# Tuning an antibody Fv against a DUF4258 protein

The target is a DUF4258 domain-containing protein from Gammaproteobacteria.

Target sequence: MYSRHAQQRMQQRGISSQAVEWLLDFGHADYHRGREIFFWSRKSLARLAQQTSISHQQCQRLRRHYLVLDDGEIVTVGHRTTHFKRDRH

Starting Fv, numbered sequentially along each chain: VH: EVQLLESGGGLVQPGGSLRLSCAASGISLSDGYRMYWVRQAPGKGLEWIGSISSRPDGKTYYADSAKGRFTISRDNSKNTLYLQMNSLRAEDTAVYYCARLHEPFSVFIGLWGQGTLVTVSS VL: DIQMTQSPSSLSASVGDRVTITCQASESVFLRFLAWYQQKPGKAPKLLIYRAFNLESGVPSRFSGSGSGTDFTLTISSLQPEDFATYYCQQNGLSDDRPVTFGGGTKVEIK

Here is the predicted structure of the unmutated complex.
Amino acid sequence: MYSRHAQQRMQQRGISSQAVEWLLDFGHADYHRGREIFFWSRKSLARLAQQTSISHQQCQRLRRHYLVLDDGEIVTVGHRTTHFKRDRH
Amino acid sequence: EVQLLESGGGLVQPGGSLRLSCAASGISLSDGYRMYWVRQAPGKGLEWIGSISSRPDGKTYYADSAKGRFTISRDNSKNTLYLQMNSLRAEDTAVYYCARLHEPFSVFIGLWGQGTLVTVSS
Amino acid sequence: DIQMTQSPSSLSASVGDRVTITCQASESVFLRFLAWYQQKPGKAPKLLIYRAFNLESGVPSRFSGSGSGTDFTLTISSLQPEDFATYYCQQNGLSDDRPVTFGGGTKVEIK
Repeated sequence: MYSRHAQQRMQQRGISSQAVEWLLDFGHADYHRGREIFFWSRKSLARLAQQTSISHQQCQRLRRHYLVLDDGEIVTVGHRTTHFKRDRH
Repeated sequence: EVQLLESGGGLVQPGGSLRLSCAASGISLSDGYRMYWVRQAPGKGLEWIGSISSRPDGKTYYADSAKGRFTISRDNSKNTLYLQMNSLRAEDTAVYYCARLHEPFSVFIGLWGQGTLVTVSS
Repeated sequence: DIQMTQSPSSLSASVGDRVTITCQASESVFLRFLAWYQQKPGKAPKLLIYRAFNLESGVPSRFSGSGSGTDFTLTISSLQPEDFATYYCQQNGLSDDRPVTFGGGTKVEIK
């Protein structure tokens, strides 16, 4: 379905396909010339919680997830260590 | 304004060769955009022919119908995508479109050229 | 390769009709990465819907997409004169070695 690196990263980091789907459906996206970074903001997590049956604990597990689309594929899936505050604009 | 413009189509005999060009304007082809060739035989559906990565290695990918006969290349100094077609057959008769990765959701084909007709006939 | 089967291959409809077009994949379409395109005679395809149900900018709200897994649907709630065209679904495997594949198309004609 997508590159072995992305699949291996998801497994190694405990990030499910469902978590990736939610990030793509509800996440905040920052776009620059063929590269997109999807991540959670307070607003986007609130929308997820409003529109799904996700628990508070699941929500806390998701909040640091991010993914990167580049060159027509998912190239990164992981947990951020810093906030993307600047990139929200 | 972002545009893709194909050229180089025409009539060619079976076994012949043809090079199609796709000139981009309003964007740089090196700016992280995977590029595509898609063809459509008269009265038929769309068929993906191949793709070229935006990365420096310029890796290319081909449909089985194109492997070994067609070559995709890119000249960043001319901002132009190419499709070299060799050993042409009657079934290669089609309108050929170049296309670019969509913005947003950079995994879909979003920007299409006007198309150029290739006719392979004796 | 994922095979994409569209149904019907053609249909006749009147202005105002509700039109439903289906696309079935031979295996699950990962993360719903499926798009819908509209093509009018002599023109390039135009992206309508990306990732199964997201409308591209400028696409009228009478168009909608749905589905997941192997089964996807494009719906036109009230057909307009400008909607007579051929519609294609398309999946992207999201990997270097997976081909992009299109459905065979559905031609929507004037009744």

All structures and binding effects here were predicted from computer models, not measured.

## Round 1

The first variant was VH Y33F+H102D+F105Y. Y33, in CDR-H1, lay against target G34. In CDR-H3, H102 made no lasting contact, while F105 rested on target L24 and F38 and hydrogen-bonded through its backbone to E36.

The variant was predicted to bind better than the start and became the baseline. Y105 kept those contacts, reached target L69 and added a hydrogen bond to the L24 backbone. F33 shifted to target Y31, and D102 stayed clear. The added hydroxyl at 105 is a plausible explanation, but no mutation was tested alone.

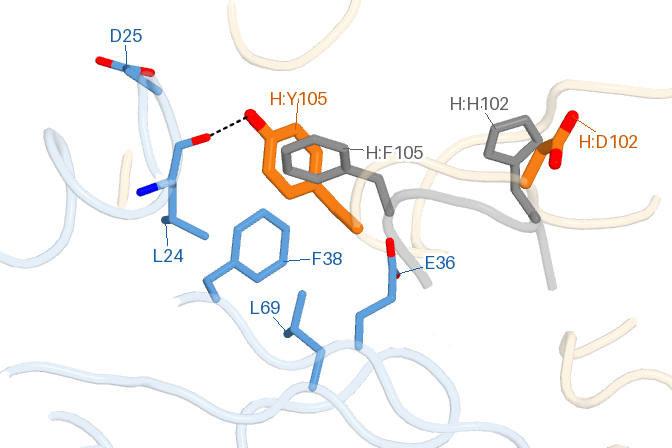
VH F105Y and H102D with target L24, D25, E36, F38 and L69, showing old side chains in gray, new ones in orange and the target in blue. Throughout, dashed lines are the polar contacts of just the one model drawn; the description keeps to bonds found in a majority of the models.

## Round 2

VH S106G removed a CDR-H3 side chain at a position where both side chain and backbone hydrogen-bonded to target E36.

The modelled interface bound about as well as before, and the baseline stood. G106 only grazed target E36 and G72, suggesting that the serine's bonds had contributed little net benefit.

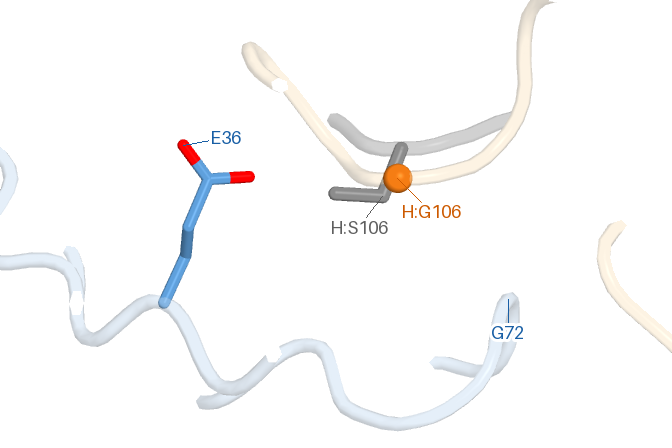
VH S106G beside target E36 and G72.

## Round 3

VH Y105R was paired with VL L31H. Y105 lay among target L24, F38 and L69, and L31, in CDR-L1, touched V20 and L24 on a target helix.

The predicted interaction was far weaker than the baseline's. No reliable binding arrangement emerged, so new contacts could not be read. Both mutations brought polar groups to a hydrophobic surface, and either could have been costly.

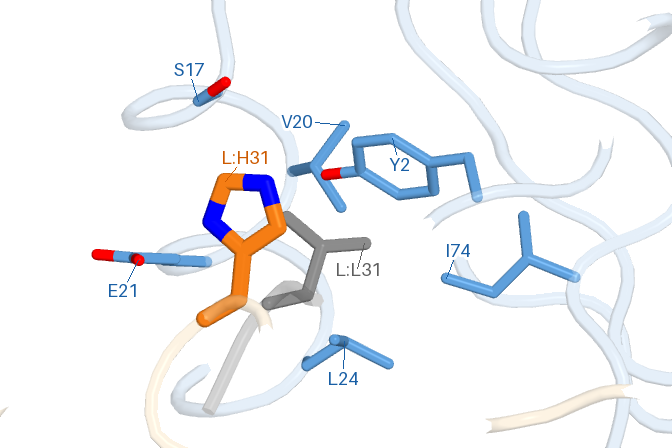
VL L31H near target V20, E21 and L24.

## Round 4

Next came VH E103M+VL F30Q. E103, in CDR-H3, leaned on target Y31 near the like-charged E36, while F30, in CDR-L1, contacted target I74.

Predicted binding fell sharply, and the model could not place the Fv with confidence. Losing the aromatic ring may have outweighed any relief of charge repulsion, although E103 could also have mattered in its own right.

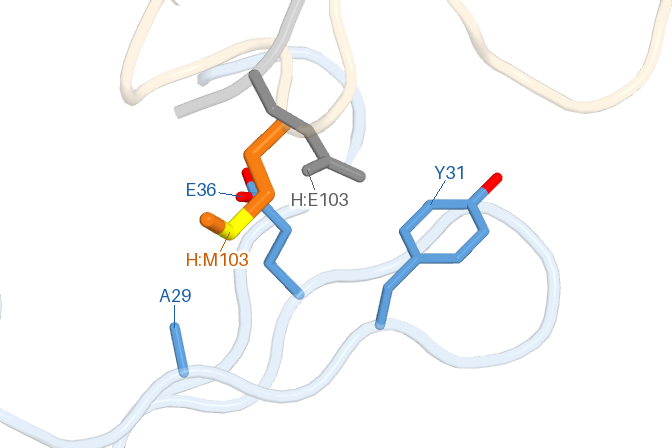
VH E103M with target A29, Y31 and E36.

## Round 5

VH R55K altered a CDR-H2 arginine that formed salt bridges with target D70 and D71 and also lay against D71.

The variant was computed to be roughly equivalent and was not kept. K55 retained only the bridge to D70, so a positive charge near this acidic turn seemed sufficient.

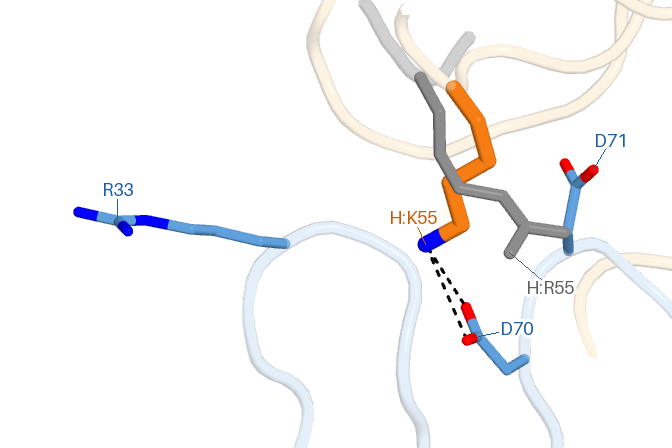
VH R55K with target R33, D70 and D71.

## Round 6

This round combined VH P104G with VL D96N+D97F. P104, in CDR-H3, brushed target E36. In CDR-L3, D96 sat near the like-charged target E73, and D97 had no regular partner.

Relative to the baseline, the model indicated much worse binding. N96 hydrogen-bonded to target D71, G104 skimmed Y31 and E36, and F97 found no partner. Meanwhile, VH D31 and F33 lost contact with target Y31, and VH R34 lost its bond to the D71 backbone. Replacing rigid proline with glycine may have loosened CDR-H3, though this was not isolated.

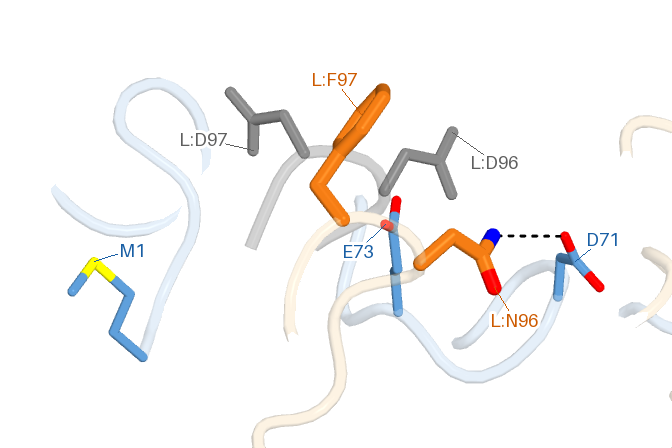
VL D96N and D97F with target M1, D71 and E73.

## Round 7

VH R34L+Y105K was joined by VL G93I. R34, in CDR-H1, held target D71 through a salt bridge and a bond to its backbone. Y105 covered the patch around target L24, and G93, in CDR-L3, made no persistent contact.

Modelled binding was far worse, with no dependable placement. Leucine cannot pair with aspartate, and lysine suits a hydrophobic patch poorly, so several explanations remained open.

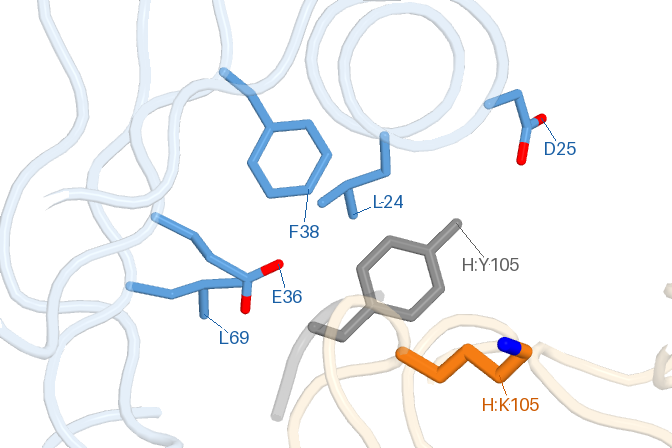
VH Y105K, overlaid on the baseline's pose, with target L24, D25, E36, F38 and L69.

## Round 8

VH F33Y+S106G restored the original tyrosine and revisited the glycine. In the baseline, F33 touched target Y31, and S106 hydrogen-bonded to target E36.

The predicted interaction was stronger, making this the new baseline. Y33 lay against target G34 and hydrogen-bonded to E36, which G106 only brushed. Since S106G alone had been neutral, the tyrosine probably drove the gain, perhaps by taking over the serine's partner. Whether it needed the glycine was not tested.

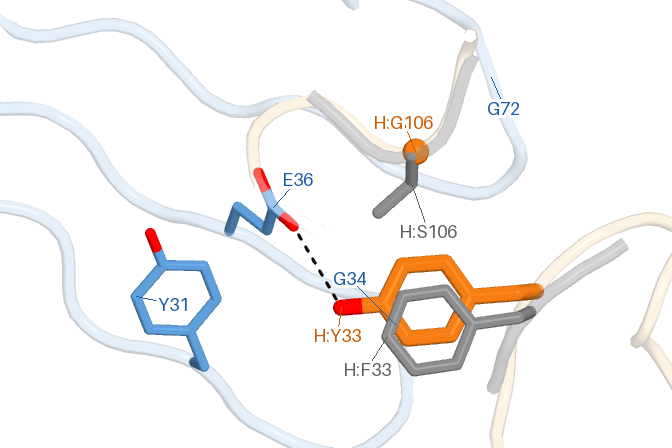
VH F33Y and S106G with target Y31, G34, E36 and G72.

## Round 9

VH G32L+P104F enlarged two residues with only glancing contacts: G32, in CDR-H1, with target R33 and G34, and P104 with target Y31 and E36.

Computed binding dropped steeply. L32 made no lasting contact, and F104 merely grazed target E36. These small contact changes did not explain the loss; altered loop shapes might, since glycine and proline both have unusual backbone preferences.

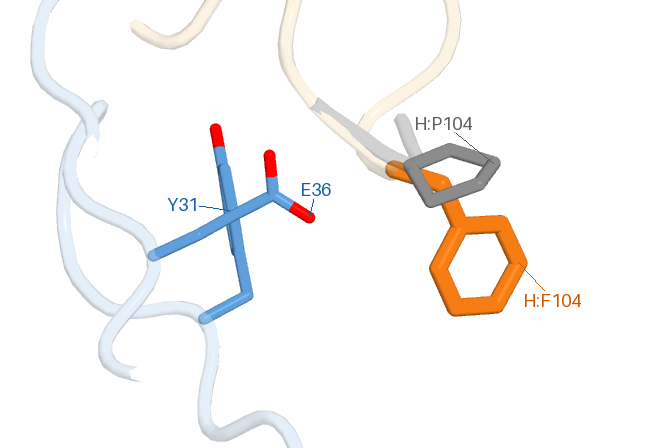
VH P104F beside target Y31 and E36.

## Round 10

VL R98G removed a CDR-L3 side chain that rested on target M1 and hydrogen-bonded to its backbone.

The variant was predicted to be a comparable binder, leaving the baseline unchanged. G98 lost touch with the target, while VL F30 moved from target Y2 to A6 and Q7. The contact with the N-terminus appeared dispensable, perhaps because chain ends are often mobile.

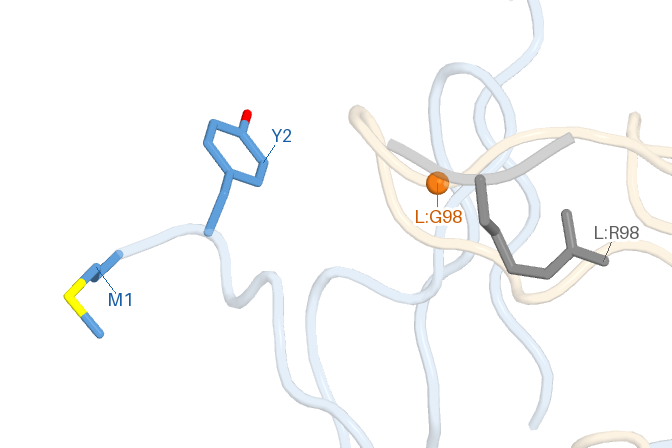
VL R98G with target M1 and Y2.

## Round 11

VH R55K returned alongside VL L94N. R55 bridged to target D70 and D71, and L94, in CDR-L3, contacted target I74.

Binding was expected to be about the same, so neither was kept. K55 bridged to D70 and still touched D71. N94 made a backbone-to-backbone hydrogen bond with target M1, which VH V107 and VL F33 now also reached. These contacts may have offset the one lost with I74.

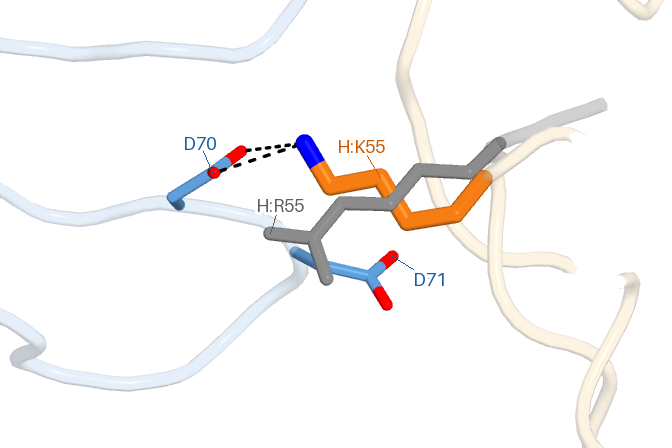
VH R55K beside target D70 and D71.

## Round 12

The mutations were VH R34S and VL F30W+R51S. R34 formed salt bridges with target D71 and E73, and F30 touched target Y2 and I74. R51, in CDR-L2, lay on target L24 and paired with D25.

The modelled interface bound much more weakly, and its geometry was uncertain. Removing positive charge opposite separate acidic patches was a likely cause, though the larger tryptophan might also have fitted poorly.

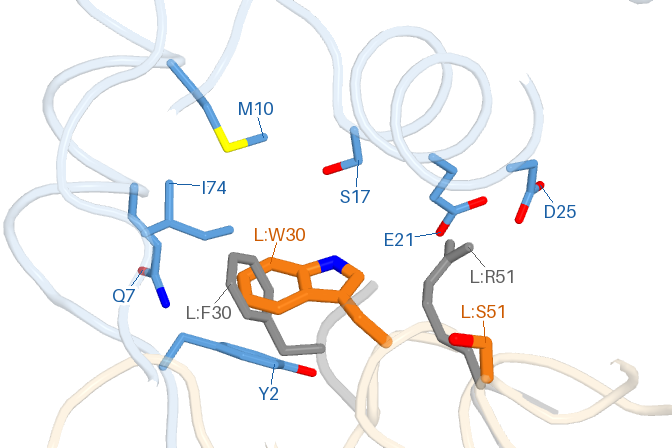
VL F30W and R51S, overlaid on the baseline's pose, with target residues including Y2, Q7, D25 and I74.

## Round 13

VH R55K was next paired with VL V29I. R55 again started out bridging to target D70 and D71, while V29, in CDR-L1, had no consistent partner.

The predicted interaction roughly matched the baseline's, and the variant was set aside. K55 behaved as in round 11, and I29 just reached target Y2. The extra methyl group apparently added little at this edge of the interface.

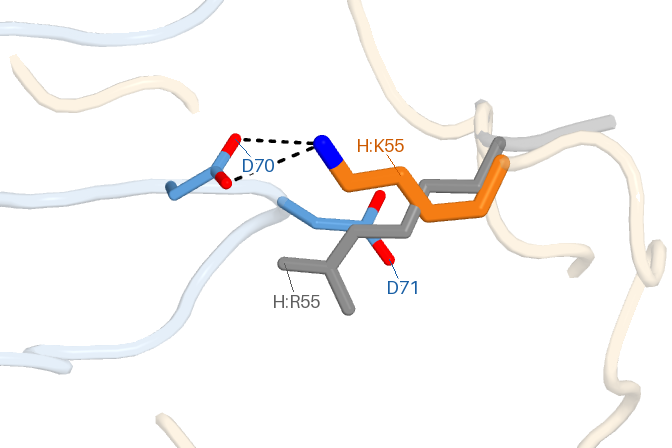
VH R55K with target D70 and D71.

## Round 14

VH R34H+G106S was combined with VL L94V. R34 engaged target D71 and E73, G106 skimmed target E36 and G72, and L94 rested on target I74.

Per the model, binding declined greatly, with no trustworthy arrangement of the complex. Earlier variants had tolerated serine at 106 and a substitution at 94, so suspicion fell on H34, which is shorter than arginine and usually uncharged. That remained an inference.

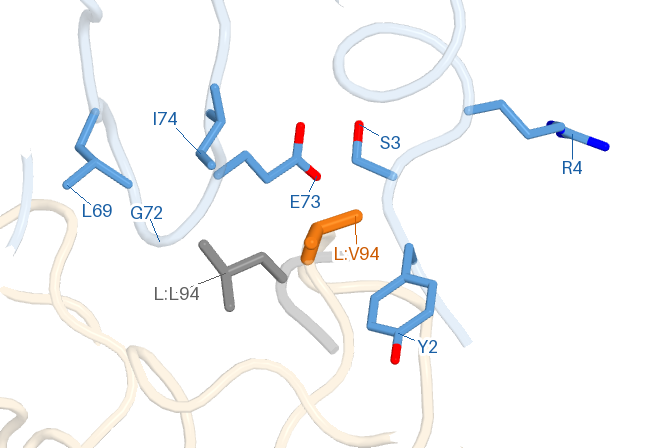
VL L94V, overlaid on the baseline's pose, with target residues including Y2, E73 and I74.

## Round 15

VL D96N was tried alone. D96 lay against target E73 and hydrogen-bonded to it through the backbone, bringing negative charges close together.

The variant was a stronger predicted binder and became the baseline. N96 kept those contacts and added a hydrogen bond to the target D71 backbone. Nearby, VH R34 lost its bond to that backbone and its bridge to E73, while VH R55 gained a bond to the target R33 backbone.

Asparagine probably helped by removing repulsion and supplying a hydrogen-bond donor of similar size. In hindsight, the loss in round 6 more likely came from VH P104G or VL D97F, although the baseline differed.

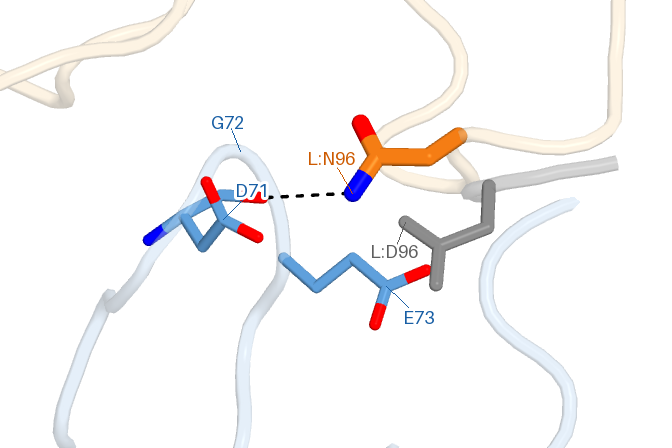
VL D96N with target D71, G72 and E73.

## Round 16

VH Y105N+VL L31V shortened two side chains. Y105 spanned target L24, F38 and L69, and L31 lay along target V20, E21 and L24.

The prediction was for far poorer binding, with no well-supported placement. Smaller residues may have left the surface around L24 uncovered, but their separate effects were unknown.

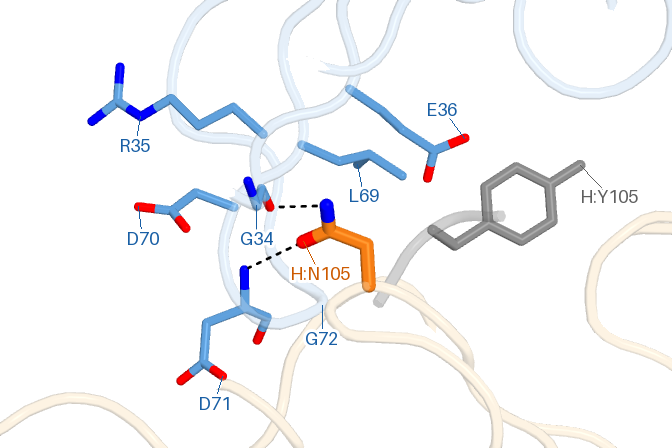
VH Y105N with target residues including E36, L69 and D71.

## Round 17

VH P104K was combined with VL S28N+L31T. P104 rested on target Y31. In CDR-L1, the S28 backbone hydrogen-bonded to target Y2, and L31 contacted target V20, E21 and L24.

Computed binding was much weaker, and the Fv's position was unresolved. Losing proline's rigidity or leucine's hydrophobic reach could account for this, though neither was isolated.

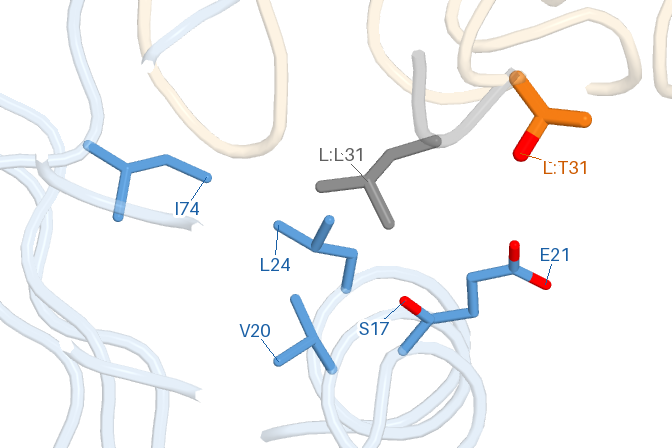
VL L31T, overlaid on the baseline's pose, with target S17, V20, E21, L24 and I74.

## What the predictions favor

The best design came from round 15 and carried VH H102D+F105Y+S106G and VL D96N. It was predicted to bind far better than the start, with a confidently modelled interface.

Its sequence: VH: EVQLLESGGGLVQPGGSLRLSCAASGISLSDGYRMYWVRQAPGKGLEWIGSISSRPDGKTYYADSAKGRFTISRDNSKNTLYLQMNSLRAEDTAVYYCARLDEPYGVFIGLWGQGTLVTVSS VL: DIQMTQSPSSLSASVGDRVTITCQASESVFLRFLAWYQQKPGKAPKLLIYRAFNLESGVPSRFSGSGSGTDFTLTISSLQPEDFATYYCQQNGLSNDRPVTFGGGTKVEIK

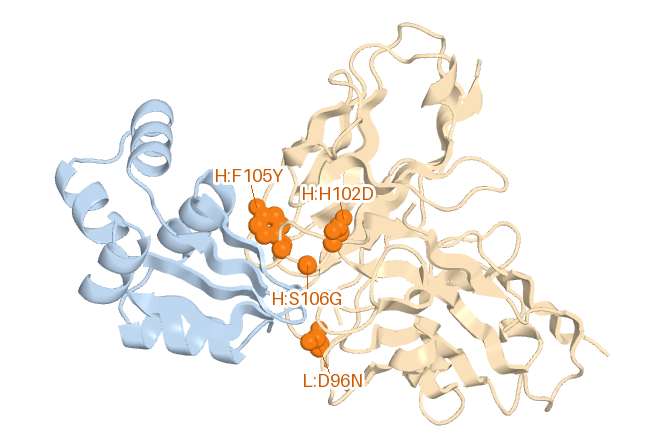
The whole final complex, with the target in pale blue, the Fv in pale orange and side chains that differ from the start as orange spheres.

The predictions favor covering the target's hydrophobic patch at V20, L24, F38 and L69 with tyrosine at VH 105 and leucine at VL 31. They also favor tyrosine at VH 33, where a hydroxyl can reach target E36, and keeping VL F30 by the target's N-terminal segment.

Opposite the acidic D70, D71 and E73 of the target, the models prefer arginine at VH 34, either arginine or lysine at VH 55, and neutral asparagine over aspartate at VL 96. VL R32 and R51 supply positive charge to the target's other acidic patch, E21 and D25, though their individual worth was not established. VH 106 and VL 98 appear able to do without a side chain.

The changes to avoid are charged or smaller residues over the hydrophobic patch, and replacing VH R34 or P104. Every variant making such a change was predicted to bind far worse, but each carried other mutations too, so these warnings rest on recurring patterns rather than isolated tests.